The starting design is a 116-residue nanobody modelled against an acylphosphatase from Actinomycetes. All the structures and effects described here come from computational prediction rather than measurement, and real binding may differ.

Target sequence: MIRVRAVVTGTVQGVGFRYATYREAQRLGLAGLVRNQADGGVEVEAEGDADAVGQLVTWLKAGPAHARVRQVRVSGREPRGDTGFEVEGDT

Starting nanobody: QLQLVESGGGLVQAGGSMRLSCAASGSISFTNHGWHRQAPGKQRELVAAILSEEPLHDDSVKGRFTISRDNTKNTVYLQMNSLKVEDTAVYYCARYEKPRGGKIYWGQGTQVTVSS

This is the structural model for those sequences.
């Protein structure tokens, strides 16, 4: 089990990014969270099987159909034992 | 039994370079690997990984460190350039087992010390 934090930049808010990330995380069996950042980015934390985490990070580089991802910055985190994946913040 | 043996650590001046090696006792084809480090008084943190065939690097080392592997030698590498004093840590090789609930296999660690 590993945990990562990914900060996604670009045209990524207001395009369904958080909901799409949630669906992908559930498909991959990952726990964690997604939220908007005040600077226009999207922050994702995901923990679970290393292969599944790698697939999510690759998916984030493209995002949902109307997003324009410029960069995904990744950093490691200690697993927290989350049991689900949460969407935080407003819409 | 799978074994991971790190080598290549030691003392290096700030701004210098070092290459860590992680020799596996078995095939590393199609497996997930990583390098973690633990500085004194800190938790072990991910530095770089190859997950699903894709390398990723912690933001603090991006552009300076590069993870790679040589499947013919069953060896995973960490090339470290532009080393800083804050890179001082014990570096651990990891192999992430694929089955759900899979173990992390750790090496014994290799000390990297960066002096100013």
């Amino acid at each position: 089990m590993i945990r990562v934090r990914a900060v996604v930049t670009g045209t990524v808010q207001g395009v369904g990014f958080r909901y799409a990330t949630y669906r992908e995380a559930q498909r991959l069996g990952l726990a964690g969270l997604v939220r908007n950042q005040a600077d226009g980015g999207v922050e994702v934390e995901a923990e679970g099987d290393a292969d599944a985490v790698g697939q999510l990070v690759t998916w984030l580089k493209a995002g949902p159909a109307h997003a324009r991802v410029r960069q995904v910055r990744v950093s490691g985190r200690e697993p927290r034992g989350d049991t689900g994946f949460e969407v935080e913040g407003d819409t | 039994q799978l074994q991971l043996v790190e080598s290549g650590g030691g003392l290096v001046q700030a701004g210098g370079s070092m290459r860590l090696s992680c020799a596996a006792s078995g095939s590393i084809s199609f497996t997930n690997h990583g390098w973690h480090r633990q500085a004194p008084g800190k938790q072990r943190e991910l530095v770089a990984a190859i997950l699903s065939e894709e390398p990723l690097h912690d933001d603090s080392v991006k552009g300076r460190f590069t993870i790679s592997r040589d499947n013919t030698k069953n060896t995973v590498y960490l090339q470290m350039n532009s080393l800083k004093v804050e890179d001082t840590a014990v570096y651990y090789c990891a192999r992430y087992e694929k089955p759900r609930g899979g173990k992390i296999y750790w090496g014994q660690g290799t000390q990297v010390t960066v002096s100013s």

The nanobody meets the target with both its framework and its binding loops, the CDRs. Along one target strand, framework Asp59 forms a salt bridge with target Arg73 and a main-chain hydrogen bond with target Val74. Next to it, Asp58 of CDR2 rests against target Ser75 and hydrogen bonds to the backbone of target Gly76. Framework Leu46 and Gln43 lie against target Gly76 and Glu78, respectively.

A second patch surrounds the start of a target helix. Here Leu51 of CDR2 covers target Ala50 and Gly54, while its neighbour Ser52 hydrogen bonds to target Asp51. Tyr96 of CDR3 sits against target Ile2 and Ala50. Each variant is built from and compared with the reference, meaning the best design so far, which is initially this one.

The first variant has serine in place of Arg100 in CDR3, and its predicted affinity is lower. The arginine has no persistent contact with the target, yet the serine variant cannot be placed on the target with confidence. The contacts do not explain the loss, and the starting design remains the reference.

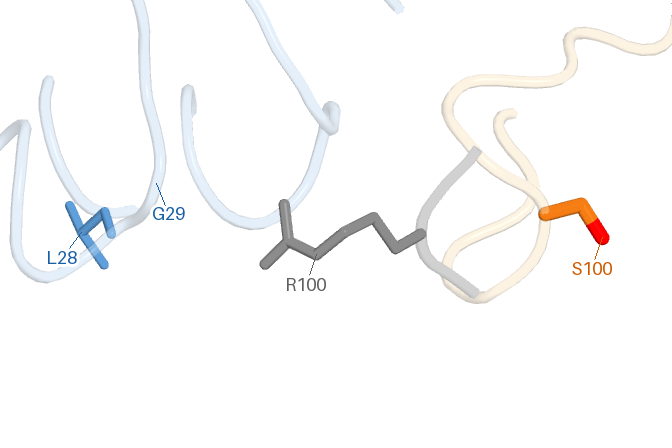
Serine (orange) in place of Arg100 (gray), overlaid on the earlier pose, with target Leu28 and Gly29 in blue. Only one of the repeated predictions is pictured each time, with dashes for its possible hydrogen bonds; the text counts only contacts that most of the models share.

Glycine in place of Ser52, glycine in place of Pro99 and threonine in place of Ile104 are together predicted to be beneficial. In CDR3, Pro99 only grazes target Asp49, whereas Gly99 hydrogen bonds to it through its backbone. Glycine offers flexibility and an amide hydrogen that proline lacks, which may allow this bond. Thr104 likewise turns a marginal contact into a hydrogen bond to the backbone of target Met1, and binder Lys98 gains a salt bridge with target Asp51.

In CDR2, meanwhile, Gly52 gives up the serine's bonds to target Asp51, and Leu51 loses touch with target Gly54. No single substitution can take the credit, and all three pass into the new reference.

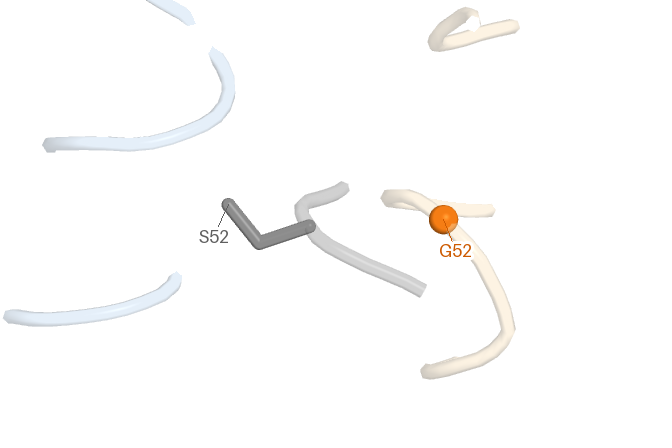
Glycine in place of Ser52, with the old binder overlaid on the new pose.

With methionine in place of Asn32, glutamate in place of Gly99 and phenylalanine in place of Thr104, predicted affinity decreases sharply. In the reference, Asn32 of CDR1 hydrogen bonds to target Asp51, and the other two positions bond to target Asp49 and Met1. The variant has no reliable pose. Replacing two polar side chains with hydrophobic ones could be costly, as could bringing a negative charge near target Asp49, but these effects cannot be separated. None of the substitutions is kept.

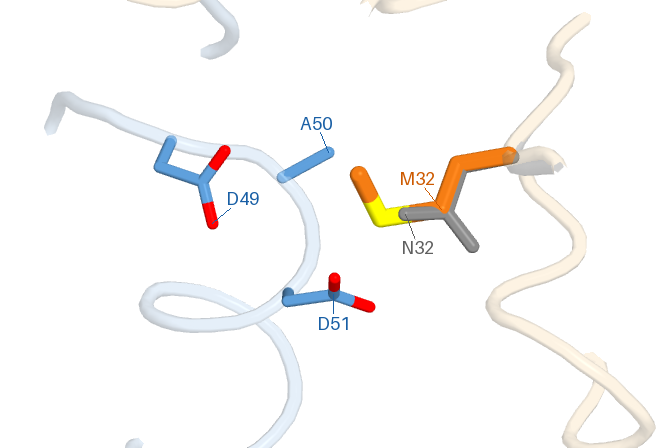
Methionine in place of Asn32, overlaid on the earlier pose beside target Asp49, Ala50 and Asp51.

Proline in place of Leu56 in CDR2 is predicted to be strongly deleterious. The leucine makes a hydrophobic contact with Val57 on the target helix, and with proline the model finds no convincing arrangement of the complex. Proline has a shorter reach and restricts the backbone, so it may both remove the contact and distort the loop. Leu56 stays.

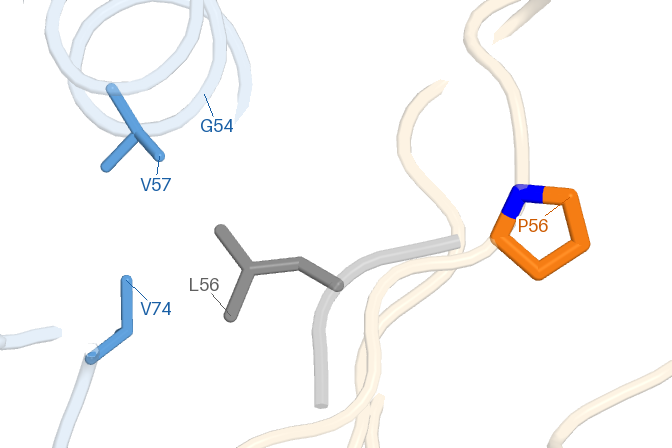
Proline in place of Leu56, superimposed on the earlier pose with target Gly54, Val57 and Val74.

The next variant carries threonine in place of Asp58, arginine in place of Gly99 and phenylalanine in place of Arg100, and is predicted to be roughly neutral. Thr58 still rests on target Ser75 but lacks the bond to target Gly76. Neither new CDR3 residue holds a lasting contact, so the bond from position 99 to target Asp49 also goes. Elsewhere, binder Lys98 settles against target Asp49 and binder Gly102 forms a main-chain bond with target Met1. These gains may offset the losses, and the reference is unchanged.

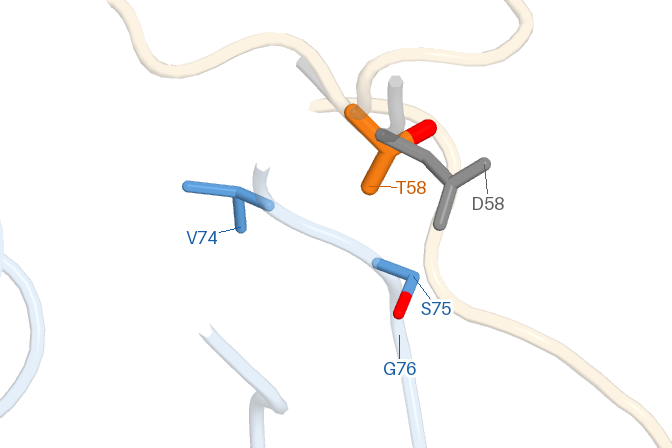
Threonine in place of Asp58, beside target Val74, Ser75 and Gly76.

Tryptophan in place of Leu51, glutamate in place of Asp58 and tyrosine in place of Thr104 are predicted to diminish binding greatly. The original residues touch target Ala50, the Ser75 and Gly76 stretch, and Met1, respectively, while the variant's position on the target is uncertain. Every replacement is larger than the residue it displaces, so crowding is plausible, although it cannot be traced to one site. The variant is set aside.

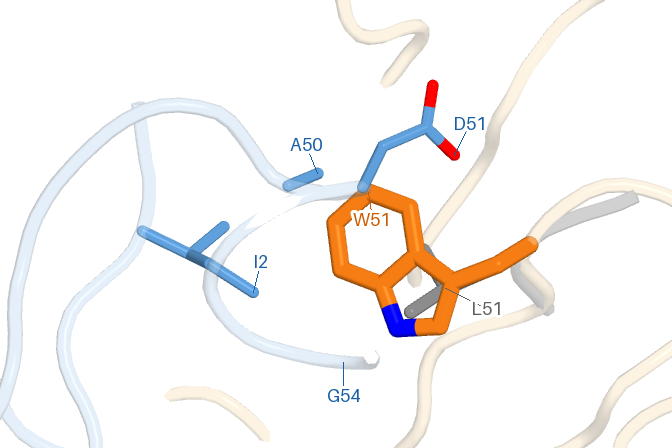
Tryptophan in place of Leu51, overlaid on the earlier pose with target Ile2, Ala50, Asp51 and Gly54.

Lysine in place of Thr104 leaves predicted affinity about the same. The lysine merely brushes target Met1 and Ile2, without the threonine's hydrogen bond, and binder Asp58 loses its bond to target Gly76. In exchange, binder Leu51 makes additional contact with target Ile2, Val53 and Gly54. The bond from position 104 therefore appears dispensable, at least when packing elsewhere increases. The reference keeps threonine.

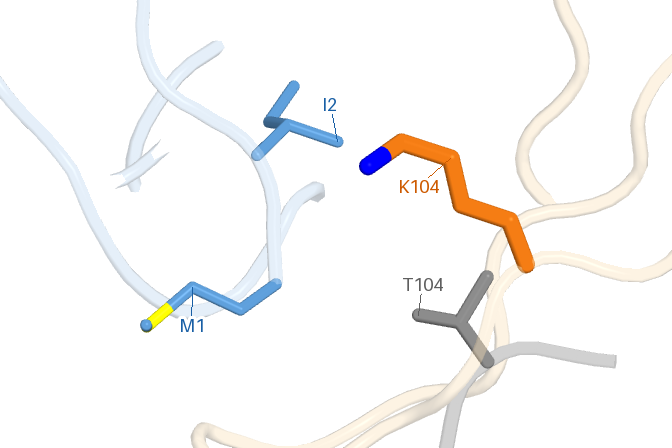
Lysine in place of Thr104, near target Met1 and Ile2.

With aspartate in place of Lys98 in CDR3, predicted affinity is much lower. The lysine forms a salt bridge with target Asp51, and the variant yields no trustworthy pose. Reversing the charge removes that pairing and would put a carboxylate near both target Asp49 and Asp51, where repulsion is likely. Because this substitution is made alone, the loss can be assigned to position 98, and lysine is retained.

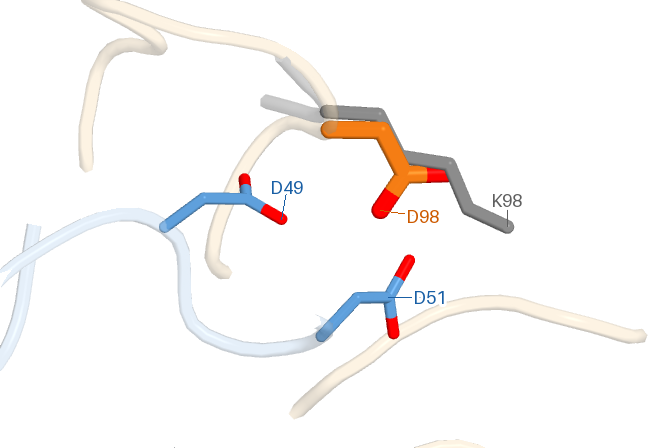
Aspartate in place of Lys98, with target Asp49 and Asp51.

Tyrosine in place of His57 in CDR2 is predicted to boost binding substantially. Both residues make only glancing contact with target Val74, and the one other change is that binder Asp58 no longer rests on target Ser75. The contacts thus do not account for the gain. Tyrosine might help support the nanobody's own loop, but that is conjecture. This variant becomes the reference.

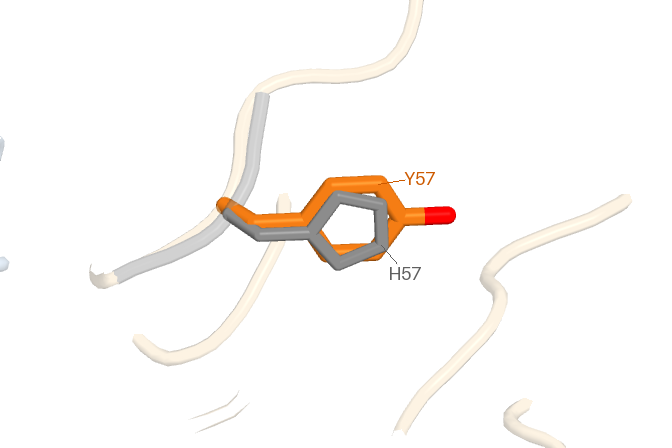
Tyrosine in place of His57 in the binder's CDR2.

With serine in place of Gly52, which restores the starting residue, predicted affinity increases. Glycine has no stable contact here, whereas serine hydrogen bonds to target Asp51 through both its backbone and its side chain. A small hydroxyl group is a natural partner for a carboxylate, which probably explains the gain. It also suggests that the earlier variant containing Gly52 improved through its CDR3 changes and in spite of that glycine. Ser52 is carried forward in the new reference.

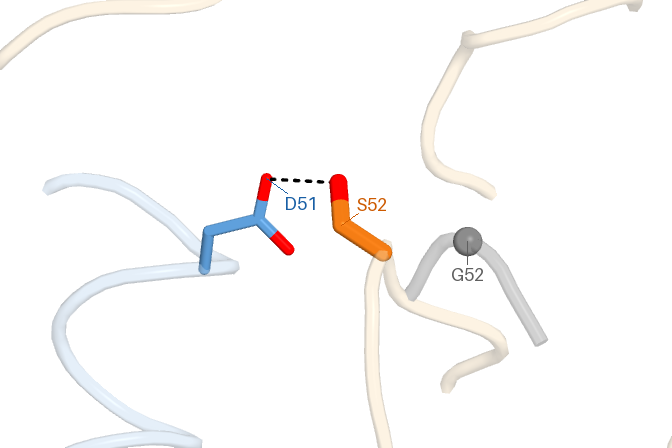
Serine in place of Gly52, next to target Asp51.

Arginine in place of Ser52, aspartate in place of Tyr57 and tyrosine in place of Gly101 are predicted to be highly deleterious. In the reference, Ser52 bonds to target Asp51, while Tyr57 and Gly101 only skim target Val74 and Met1. No dependable pose emerges for the variant. Arginine could in principle pair with an aspartate, but it may be too long for this site. The variant also removes two residues that were each favored when tested alone, and it is not adopted.

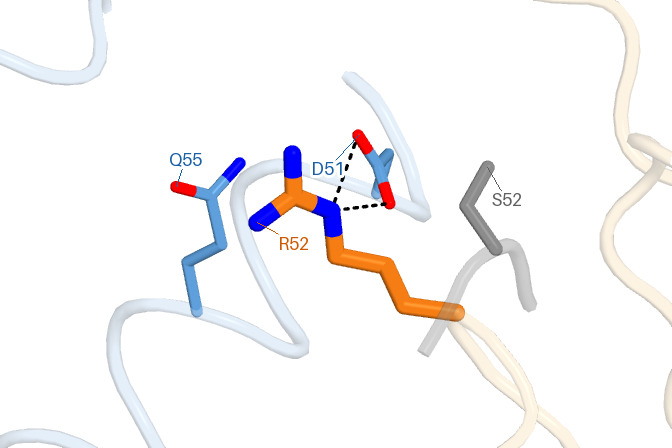
Arginine in place of Ser52, superimposed on the earlier pose with target Asp51 and Gln55.

Predicted affinity decreases steeply with leucine in place of Ser52, glycine in place of Glu53 and proline in place of Arg100. Leu52 preserves the backbone bond to target Asp51, but its side chain cannot hydrogen bond. Gly53 loses the glutamate's faint contact with target Gln55, and Pro100 loses a bond that Arg100 makes to the backbone of target Thr83 in the current reference. A hydrophobic group beside a carboxylate is one likely cost, though this variant alone cannot show it. The reference stands.

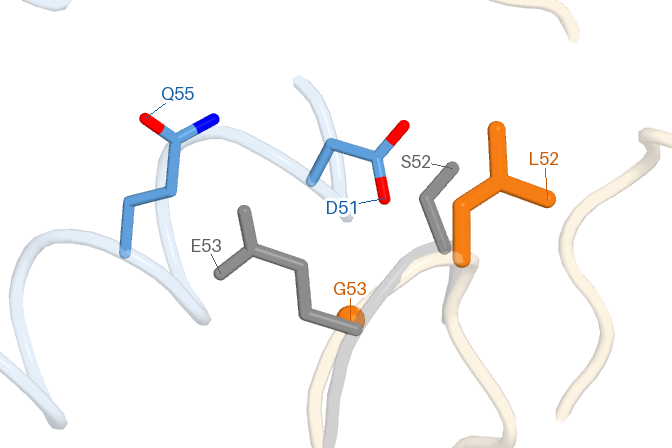
Leucine in place of Ser52 and glycine in place of Glu53, with target Asp51 and Gln55.

On its own, proline in place of Arg100 is predicted to be neutral. The bond to target Thr83 disappears, while binder His36, Arg44 and Leu46 all gain contacts with target Glu78. Proline is not carried forward, but its tolerance points to the two CDR2 substitutions as the likelier source of the preceding loss.

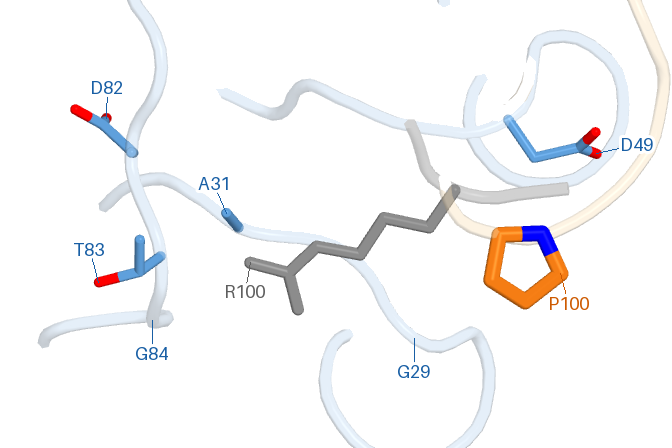
Proline in place of Arg100, among target Gly29, Ala31, Asp49, Asp82, Thr83 and Gly84.

For tryptophan in place of Tyr57, glutamate in place of Tyr96 and asparagine in place of Gly99, predicted affinity is far lower. In the reference, Tyr96 covers the nonpolar target residues Ile2 and Ala50, Gly99 bonds to target Asp49, and Tyr57 lies at the fringe of target Val74. The variant cannot be positioned reliably. Glutamate seems a poor match for a hydrophobic patch bordered by acidic residues, although the other substitutions may contribute. All three are dropped.

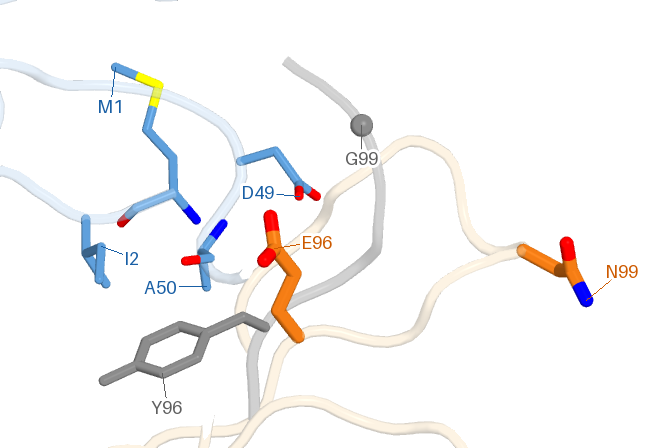
Glutamate in place of Tyr96 and asparagine in place of Gly99, overlaid on the earlier pose with target Met1, Ile2, Asp49 and Ala50.

Serine in place of Glu53, phenylalanine in place of Leu56 and tryptophan in place of Tyr96 are predicted to diminish binding markedly. The nanobody shifts on the target. Position 56 leaves target Val57 for Arg18, Tyr19 and Val87, and position 96 leaves target Ile2 and Ala50 for Tyr19 and Arg23. Binder Ser53 has no consistent partner, Thr104 loses its bond to target Met1, and Arg100 comes to lie on target Gly29. The larger rings may fit the original site poorly, and the new contacts do not appear to compensate. The reference is retained.

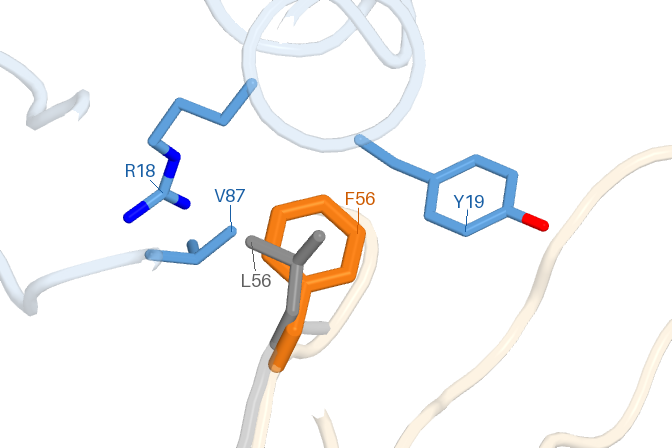
Phenylalanine in place of Leu56, with the old binder overlaid on the new pose near target Arg18, Tyr19 and Val87.

With asparagine in place of Ser52, glycine in place of Glu53 and proline in place of Arg100, predicted affinity decreases greatly. Asn52 lies against target Asp51 and hydrogen bonds to its backbone and side chain, but binder Lys98 loses its salt bridge to that residue. Binder Leu46 also parts from target Ile2, while binder Gln43 and Leu56 gain contacts with target Glu78 and Val74. Asparagine may displace the lysine from their shared partner. Alternatively, Gly53, also present in the Leu52 variant, may loosen CDR2. These substitutions are not kept.

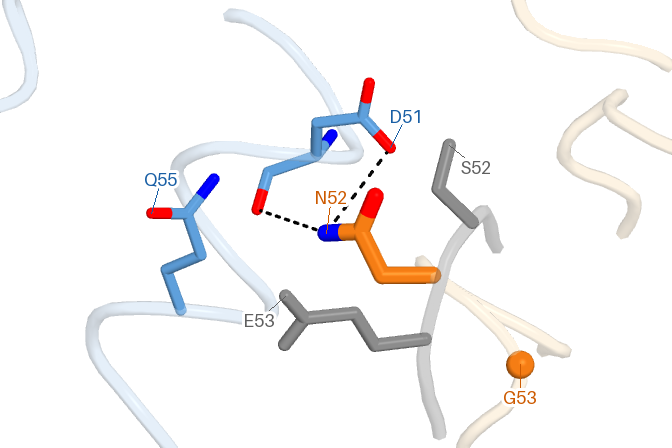
Asparagine in place of Ser52 and glycine in place of Glu53, beside target Asp51 and Gln55.

The best design overall is the reference obtained by restoring Ser52. It differs from the start by tyrosine in place of His57, glycine in place of Pro99 and threonine in place of Ile104. Its predicted affinity is much higher than that of the starting design, and its interface is modelled with confidence.

Final nanobody: QLQLVESGGGLVQAGGSMRLSCAASGSISFTNHGWHRQAPGKQRELVAAILSEEPLYDDSVKGRFTISRDNTKNTVYLQMNSLKVEDTAVYYCARYEKGRGGKTYWGQGTQVTVSS

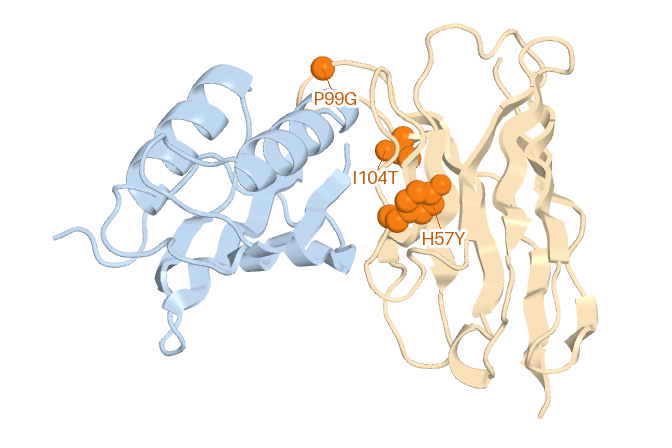
The whole final complex, with the target in pale blue, the binder in pale orange and the side chains that differ from the start as orange spheres.

Against this target, the predictions favor a binder that meets the acidic Asp49 and Asp51 with positive charge and hydrogen bond donors. The clearest preferences are lysine at binder position 98 and serine at 52, accompanied by bonds from Asn32 and the Gly99 backbone. Nonpolar contact comes from binder Leu46, Leu51, Leu56 and Tyr96, which cover target Ile2, Ala50 and Val57, while binder Asp58 and Asp59 hold the target strand from Arg73 to Gly76. Tyrosine is strongly preferred to histidine at binder position 57 despite little direct contact.

There is some latitude in CDR3, where position 104 accepts lysine as well as threonine, and position 100 accepts proline although serine is disfavored. The predictions argue against an acidic residue at 98, proline at 56 and glycine at 52. Less certainly, because the evidence comes from combined substitutions, they also discourage larger side chains at 52, glycine at 53, glutamate at 96 or 99, and bulkier aromatic residues at 51, 56, 96 and 104.